Editing a nanobody against a YtkA-like domain

The target was a bacterial YtkA-like domain-containing protein. The site lay mostly on loops and the adjoining strands, including a methionine-rich stretch.

Target sequence: MTGGRQPMTRLTAMVTAFAFVFGAGAAGWAAEKTLATQKTKDVVVTLKSEAGQWKQGKNDFALEFTSAKEKQPVDVGKVTLNTSMTMSGMAPMIAGATLKPDKTPGRYVGTIEFPDTGTRQVTVAWDGPAGKGSTKFSVPVR

Starting nanobody: QVQLVESGGGLVQAGGSLRLSCAASGSIFRRNIMGWYRQAPGKQRELVAAISSSGRTNYADSVKGRFTLSRDNAKNTVYLQMNSLKPEDTAVYYCNVPNHPDYWGQGTQVTVSS

Predicted structure:
């Protein structure tokens, strides 16, 4: 290896101890898969899961917010995630997530439980130092 | 393959009762919301009752309080108890999976005479 000119992939700070042959632990190797990415004017919202899908039952997940222009993590303050599944002529089936900030700015970890399969409309909303916003996207529940 | 078999229809006087049954494939039944639809002559098919895999029910306003949907997970069967029947309940009744209604059987005829 001549002079280390090849830039390191910017792995998350959670992959800490390095040799140059990086000892990304088993956790790093089983890293989160992106389930959805939604761009808005000011931020990009990314939904991630280690399981790689949402399924019937309990699901762990992460939400990450980055600036649309600078592409850096953005602290968006308070975040909610709610889901609905609409059936014609009936009240929607609703499930809400429990969320908390993670150590990394702009990252939130949560859980959500689905009693049934089916595609959900997901509404993510935030209210913080950079203002209020919301976005919607669809996620299958398997 | 998905199999959905409706039964229990018939002719009944207004104010009477009927109980419909729907037997379903186990894998479809256990993972999904199950629902009853009806289609009256000249009208579009409508969802009238749905039950989640956990047993939570939802009803169209036109049948709320008169129809009761239940499930028997051991038999992979849902039941629609229809009470206080009215002539406007006359229709062919179908069961299906509301989020993925891929196949429709023959249904079961319910006729309510005045």
């Amino acid at each position: 290896m001549t002079g280390g000119r090849q830039p390191m992939t910017r792995l998350t700070a959670m992959v800490t101890a390095f040799a140059f042959v990086f000892g990304a632990g088993a956790a790093g190797w089983a890293a989160e898969k992106t389930l959805a990415t939604q761009k808005t004017k000011d931020v990009v919202v990314t939904l991630k899961s280690e399981a790689g899908q949402w399924k019937q039952g309990k699901n762990d997940f992460a939400l990450e917010f980055t600036s649309a222009k600078e592409k850096q993590p953005v602290d968006v303050g308070k975040v909610t995630l709610n889901t609905s599944m609409t059936m014609s002529g009936m009240a929607p089936m609703i499930a809400g997530a429990t969320l908390k900030p993670d150590k990394t700015p702009g990252r939130y970890v949560g859980t959500i439980e689905f009693p049934d399969t089916g595609t959900r409309q997901v509404t993510v909303a935030w209210d913080g130092p950079a203002g209020k916003g919301s976005t919607k996207f669809s996620v299958p529940v398997r | 393959q998905v199999q959905l078999v409706e039964s229990g229809g018939g002719l009944v006087q207004a104010g009477g009762s009927l109980r419909l049954s729907c037997a379903a494939s186990g894998s479809i039944f256990r993972r999904n919301i199950m629902g009853w639809y009806r289609q009256a002559p000249g009208k579009q098919r409508e969802l009238v009752a749905a039950i989640s895999s956990s047993g939570r029910t939802n009803y169209a306003d036109s049948v709320k309080g008169r129809f009761t949907l239940s499930r028997d997970n051991a038999k992979n069967t849902v039941y629609l108890q229809m009470n206080s029947l009215k002539p406007e309940d006359t229709a062919v009744y179908y069961c299906n999976v509301p989020n993925h209604p891929d196949y429709w059987g023959q249904g079961t005829q319910v006729t309510v005479s005045s």

Structures and outcomes alike were computed, with the predicted interface assessed and nothing measured. Numbering is sequential along each chain, with no antibody scheme applied. Every edit was to the binder, on the best design so far, called the baseline.

1. I33T changed the CDR1 isoleucine that sat against target Met85, Met87, Met93 and Asp116. The variant was predicted to bind more weakly than the baseline. It could not be placed reliably, perhaps because threonine brought a hydroxyl into largely nonpolar surroundings.

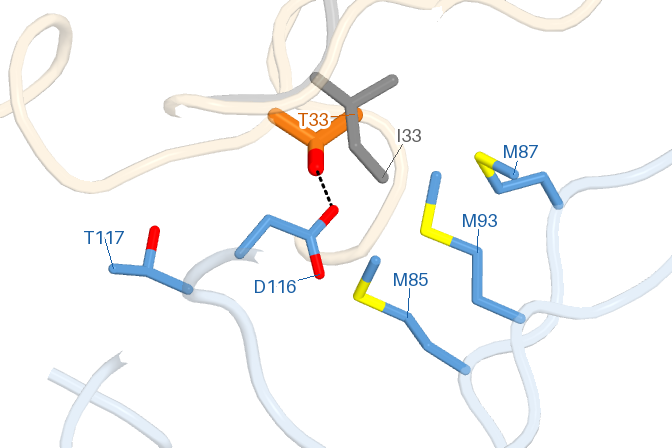
I33T beside target Met85, Met87, Met93 and Asp116, with the old side chain gray, the new one orange and target residues blue. These views use one predicted model apiece and draw its polar contacts as dashes; the text goes by what most predictions agree on, which may be fewer bonds.

2. I33D put a carboxylate at the same position, among the target methionines. Introducing it gave a decline in predicted binding. No dependable complex emerged; burying a charge there would probably have been costly, especially near the target's acidic Asp116.

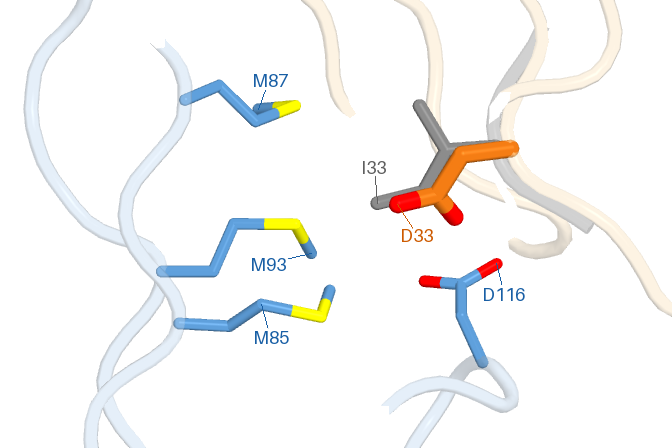
I33D, overlaid on the earlier pose, with target Met85, Met87, Met93 and Asp116.

3. A50G+S53P+Y59E changed CDR2. Ala50 had rested on target Met87 and Met90, Tyr59 had grazed Met90, and Ser53 had hydrogen-bonded to Asp116 and the Pro115 backbone. The computed verdict was reduced binding. The docking became uncertain. Proline lacks both the hydroxyl and the backbone NH of serine, a plausible cause, though the other edits may have contributed.

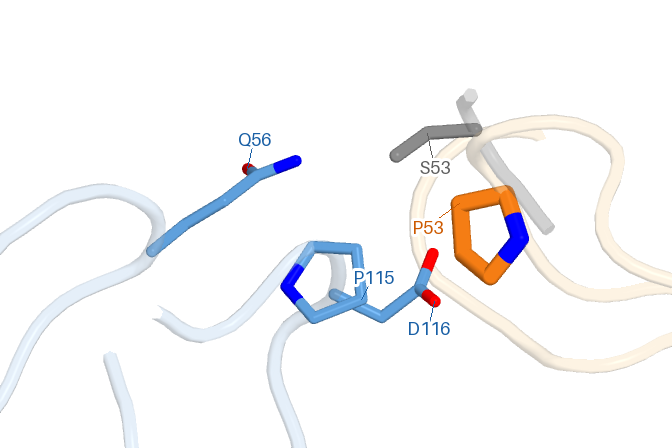
S53P with target Gln56, Pro115 and Asp116.

4. R31L+I33N altered CDR1, where Arg31 made a backbone-to-backbone hydrogen bond with target Thr117 and Ile33 met the methionines. This was likely a poorer binder than the baseline, by prediction. Its placement was unreliable. Asn33 fitted the pattern of polar residues faring badly there, but Leu31 could not be excluded as a cause.

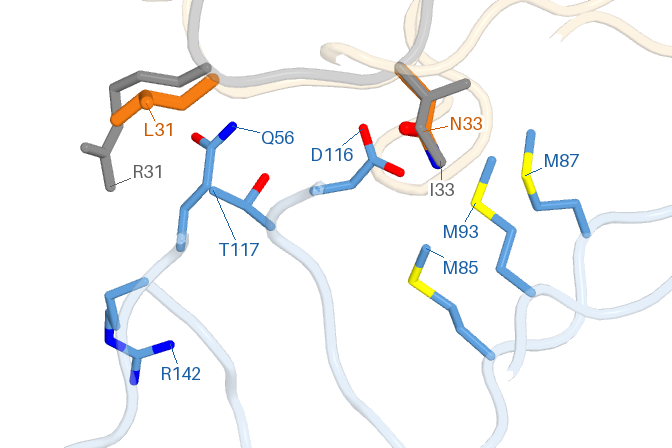
R31L+I33N with target Met85, Met87, Met93 and Thr117.

5. R31E+S53G reversed the charge beside target Thr117 and removed the serine side chain bonding with Pro115 and Asp116. Built from the baseline, the variant was modelled as the weaker binder. It found no convincing orientation. Either the missing hydroxyl or a new acid near target Asp116 could have been responsible.

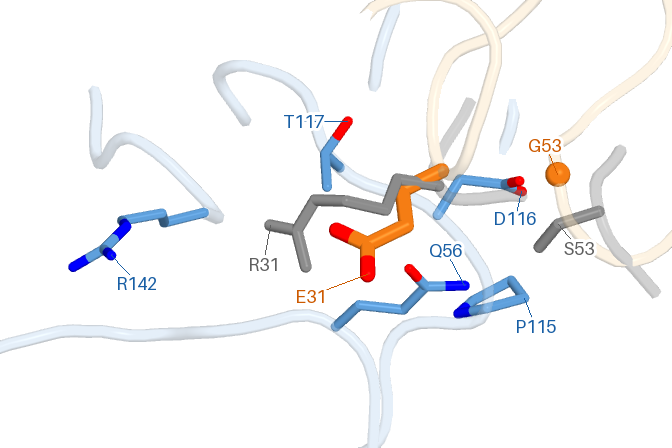
R31E+S53G with target Pro115, Asp116 and Thr117.

6. S52A took the hydroxyl from a CDR2 serine that only brushed target Met93 and Asp116. The edit was predicted to reduce affinity. The complex was no longer well defined, which such slight contacts did not explain; a polar group here may have helped shape the loop.

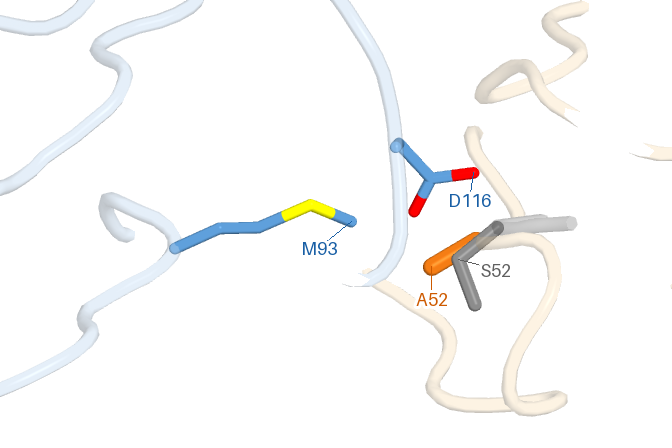
S52A with target Met93 and Asp116.

7. R31M+N32Y+S53Y replaced Arg31 and Asn32, both hydrogen-bonded to target Thr117, along with Ser53 at Pro115 and Asp116. The variant was computed to bind more weakly than the baseline. No arrangement could be trusted. The tyrosines may have been too bulky for these close polar contacts, though no edit was isolated.

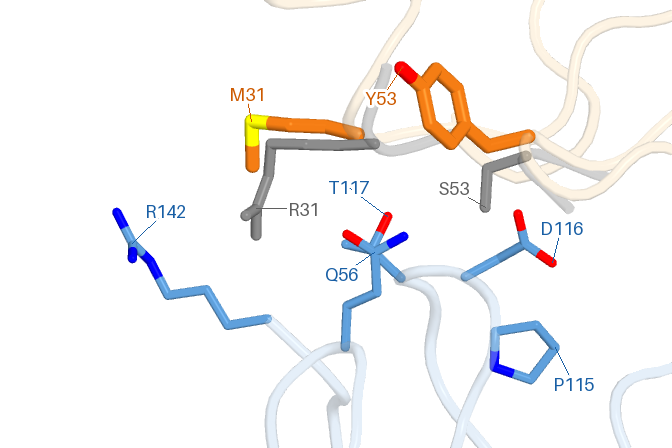
R31M+S53Y, overlaid on the earlier pose, with target Pro115, Asp116 and Thr117.

8. S53R offered a positive charge where serine had bonded to target Asp116 and the Pro115 backbone. Introducing it lowered predicted binding. No salt bridge could be established, since the docking was uncertain. Arginine was probably too long for a place where a short side chain reached the target backbone.

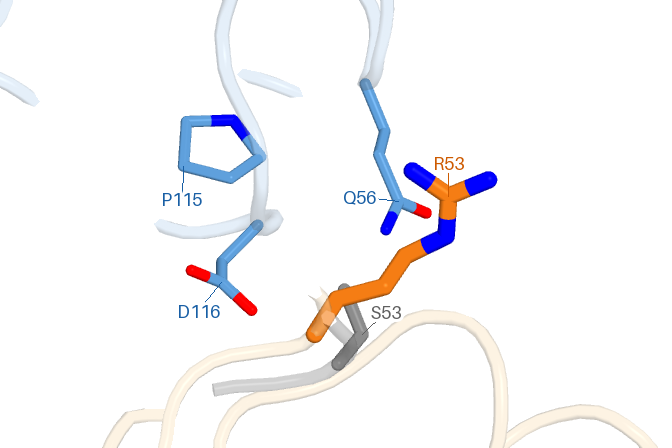
S53R with target Gln56, Pro115 and Asp116.

9. N32T+S53L exchanged Asn32, the partner of target Thr117, and Ser53, the partner of Pro115 and Asp116. The modelled verdict was reduced binding. The interface was left unresolved. Leucine offered no side-chain hydrogen bond and threonine had less reach than asparagine, so either might have mattered.

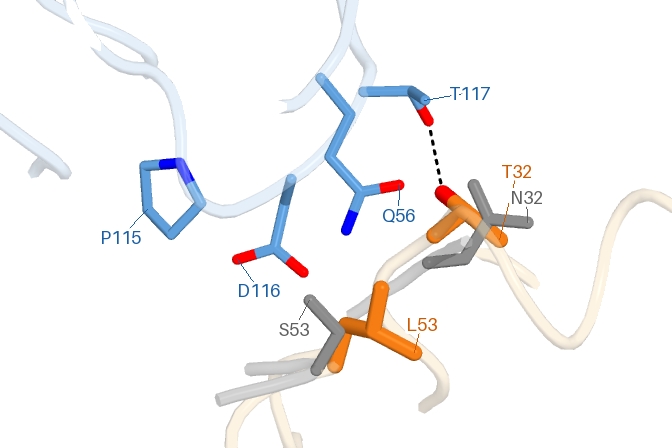
N32T+S53L with target Pro115, Asp116 and Thr117.

10. S53T+H100N added a methyl to the serine facing target Pro115 and Asp116, and replaced a CDR3 histidine that skimmed Gly118. The prediction was a likely better binder, and it became the baseline. Thr53 kept serine's hydrogen bonds and added packing against Asp116. Asn100 made no persistent contact, and framework Leu47 lost touch with target Met87. Retaining the hydroxyl while filling more space plausibly helped, although this step could not separate the edits.

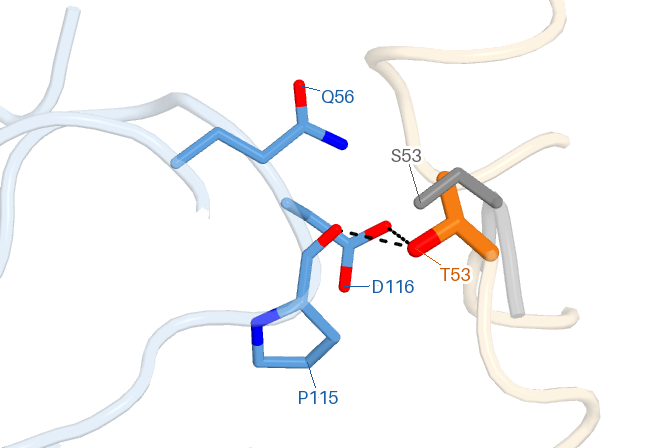
S53T with target Gln56, Pro115 and Asp116.

11. S52N lengthened the serine that now only grazed target Asp116. Against the baseline, the variant was predicted to be the stronger binder, and it was carried forward. Asn52 lay against target Met93, and binder Leu47 regained Met87. Unlike alanine, asparagine stayed polar and reached further, which probably improved the fit.

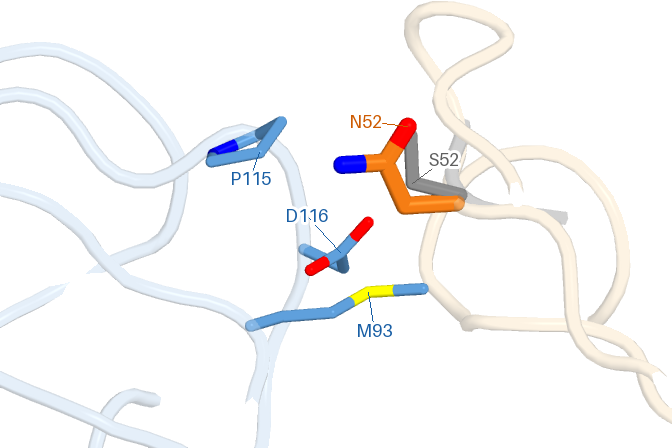
S52N with target Met93, Pro115 and Asp116.

12. R31E+I51V+T53Y changed Arg31, which bonded to and leaned on target Thr117; Ile51, which brushed Met93; and Thr53, seated against Pro115 and Asp116. The combination was computed to reduce affinity sharply. No credible complex remained. Glu31 and Tyr53 had each appeared in weaker variants already, but always with other edits, so the cause stayed ambiguous.

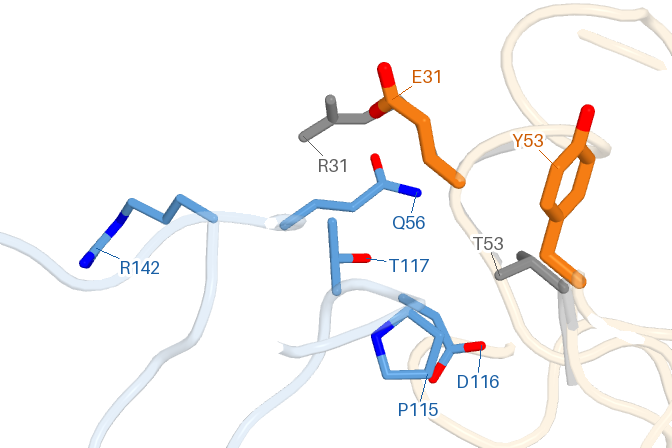
R31E+T53Y, overlaid on the earlier pose, with target Pro115, Asp116 and Thr117.

13. N32P replaced the CDR1 asparagine hydrogen-bonded to target Thr117. The variant was predicted to bind far more weakly than the baseline. Its position became indeterminate. Proline removed the amide and restricted the backbone, which may also have disturbed neighboring Arg31's bonds to the target.

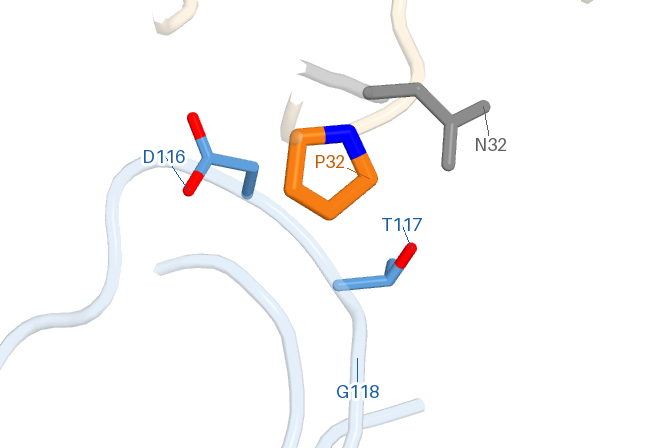
N32P, overlaid on the earlier pose, with target Asp116, Thr117 and Gly118.

14. T53S restored serine where threonine bonded to and pressed against the target's Pro115–Asp116 loop. Introducing it brought a steep decline in modelled binding. The docking lost its definition even though the hydroxyl remained. This isolated threonine's methyl as important in this background, probably for packing or for orienting the hydroxyl.

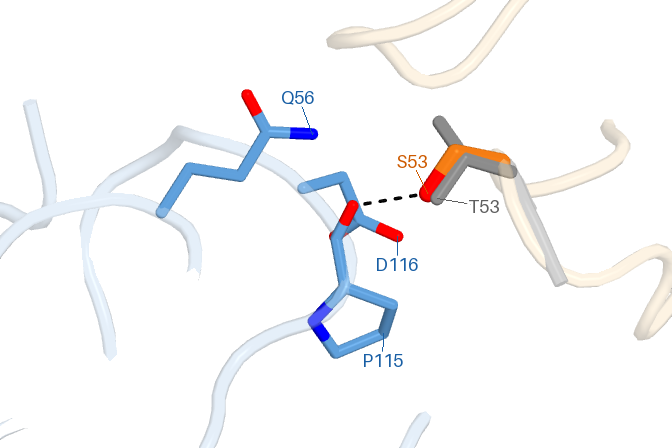
T53S with target Gln56, Pro115 and Asp116.

15. I33V+R56T shortened Ile33, which touched target Met85, Met87, Met93 and Asp116, and CDR2 Arg56, which skimmed Met93 and Ile94. The computed verdict was improved binding, and both edits entered the baseline. Val33 retained Met93 and Asp116 but gave up Met85 and Met87, while Thr56 only grazed Met93. The contacts did not explain the gain. Still, valine is nearly threonine's shape, suggesting that nonpolar character mattered more than length at position 33.

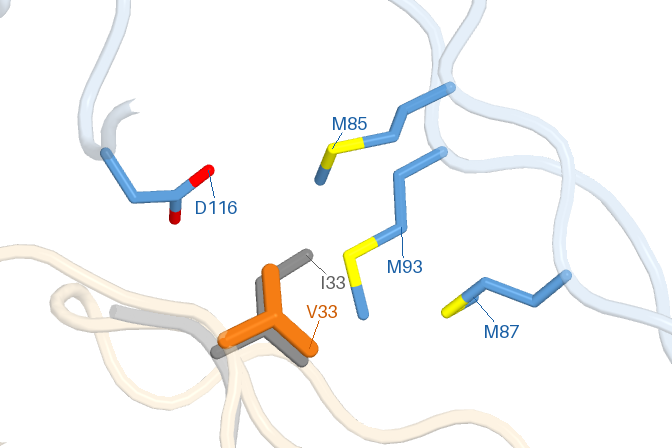
I33V with target Met85, Met87, Met93 and Asp116.

16. M34L+S54I+N99Q changed CDR1 Met34, which had no lasting target contact; CDR2 Ser54, which brushed target Pro115; and CDR3 Asn99, which rested on Met85. The prediction was a likely better binder, and all the edits were kept. Ile54 and Thr53 now packed against Pro115, although Thr53 lost its backbone bond to Asp116. Gln99 retained Met85 and hydrogen-bonded to the target's Thr86 backbone, while Leu34 stayed out of contact. Nonpolar cover for the proline ring and glutamine's longer reach could both have helped.

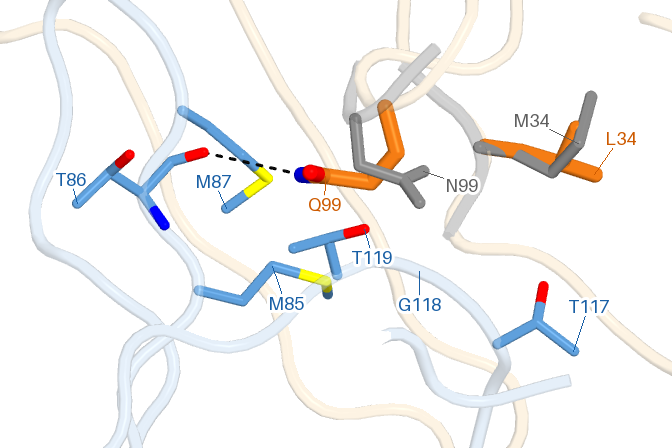
M34L+N99Q with target Met85, Thr86 and Met87.

17. A50G+T53S removed methyl groups from Ala50, against target Met87, and Thr53, against Pro115 and Asp116. Made from the baseline, the variant was predicted to be much the weaker binder. It could not be docked with confidence. Losing threonine may have sufficed, as in step 14, so glycine's share was unknown.

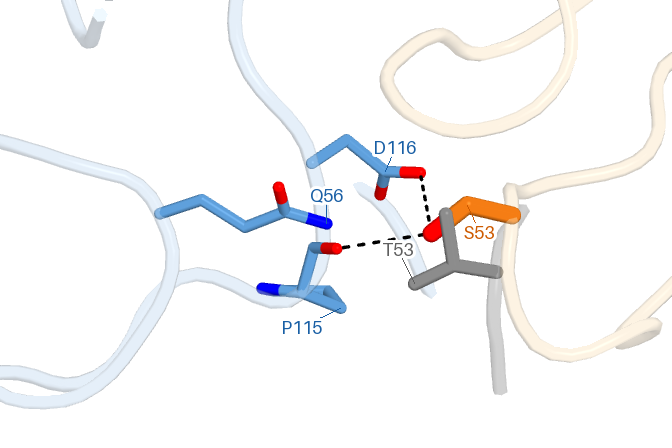
T53S with target Gln56, Pro115 and Asp116.

The best design came from step 16 and carried I33V+M34L+S52N+S53T+S54I+R56T+N99Q+H100N. It had a confidently modelled interface and was predicted to bind far better than the starting nanobody.

Final nanobody: QVQLVESGGGLVQAGGSLRLSCAASGSIFRRNVLGWYRQAPGKQRELVAAINTIGTTNYADSVKGRFTLSRDNAKNTVYLQMNSLKPEDTAVYYCNVPQNPDYWGQGTQVTVSS

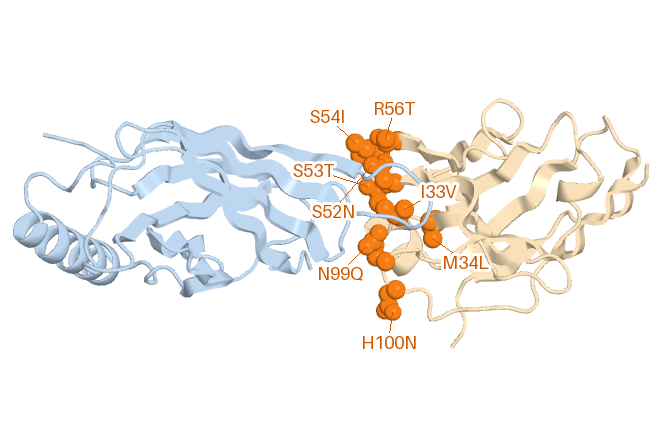
The whole final complex, with the target pale blue, the binder pale orange and side chains that differ from the start as orange spheres.

Against the target's Pro115–Thr117 loop, the predictions favored a close fit with hydrogen bonds. Threonine was preferred at binder position 53, supplying both a hydroxyl and a methyl, and nonpolar Ile54 beside it covered Pro115. Arg31 and Asn32 held target Thr117, the former through its backbone, and no variant replacing either improved.

Against the methionines, the predictions favored mostly compact, nonpolar contacts: binder Val33 on Met93, Ala50 and Pro98 on Met87, and Leu47 on Met90. Amides also suited this surface, with Asn52 on Met93, and Asn58 and Gln99 combining methionine packing with bonds to the target backbone at Ala91 and Thr86, respectively.

The predictions argued against polar or charged residues at binder position 33, proline at 32, alanine at 52, and either lengthening Thr53 or trimming it to serine. Glycine at 50 appeared only in weaker combinations, so the case against it was less certain.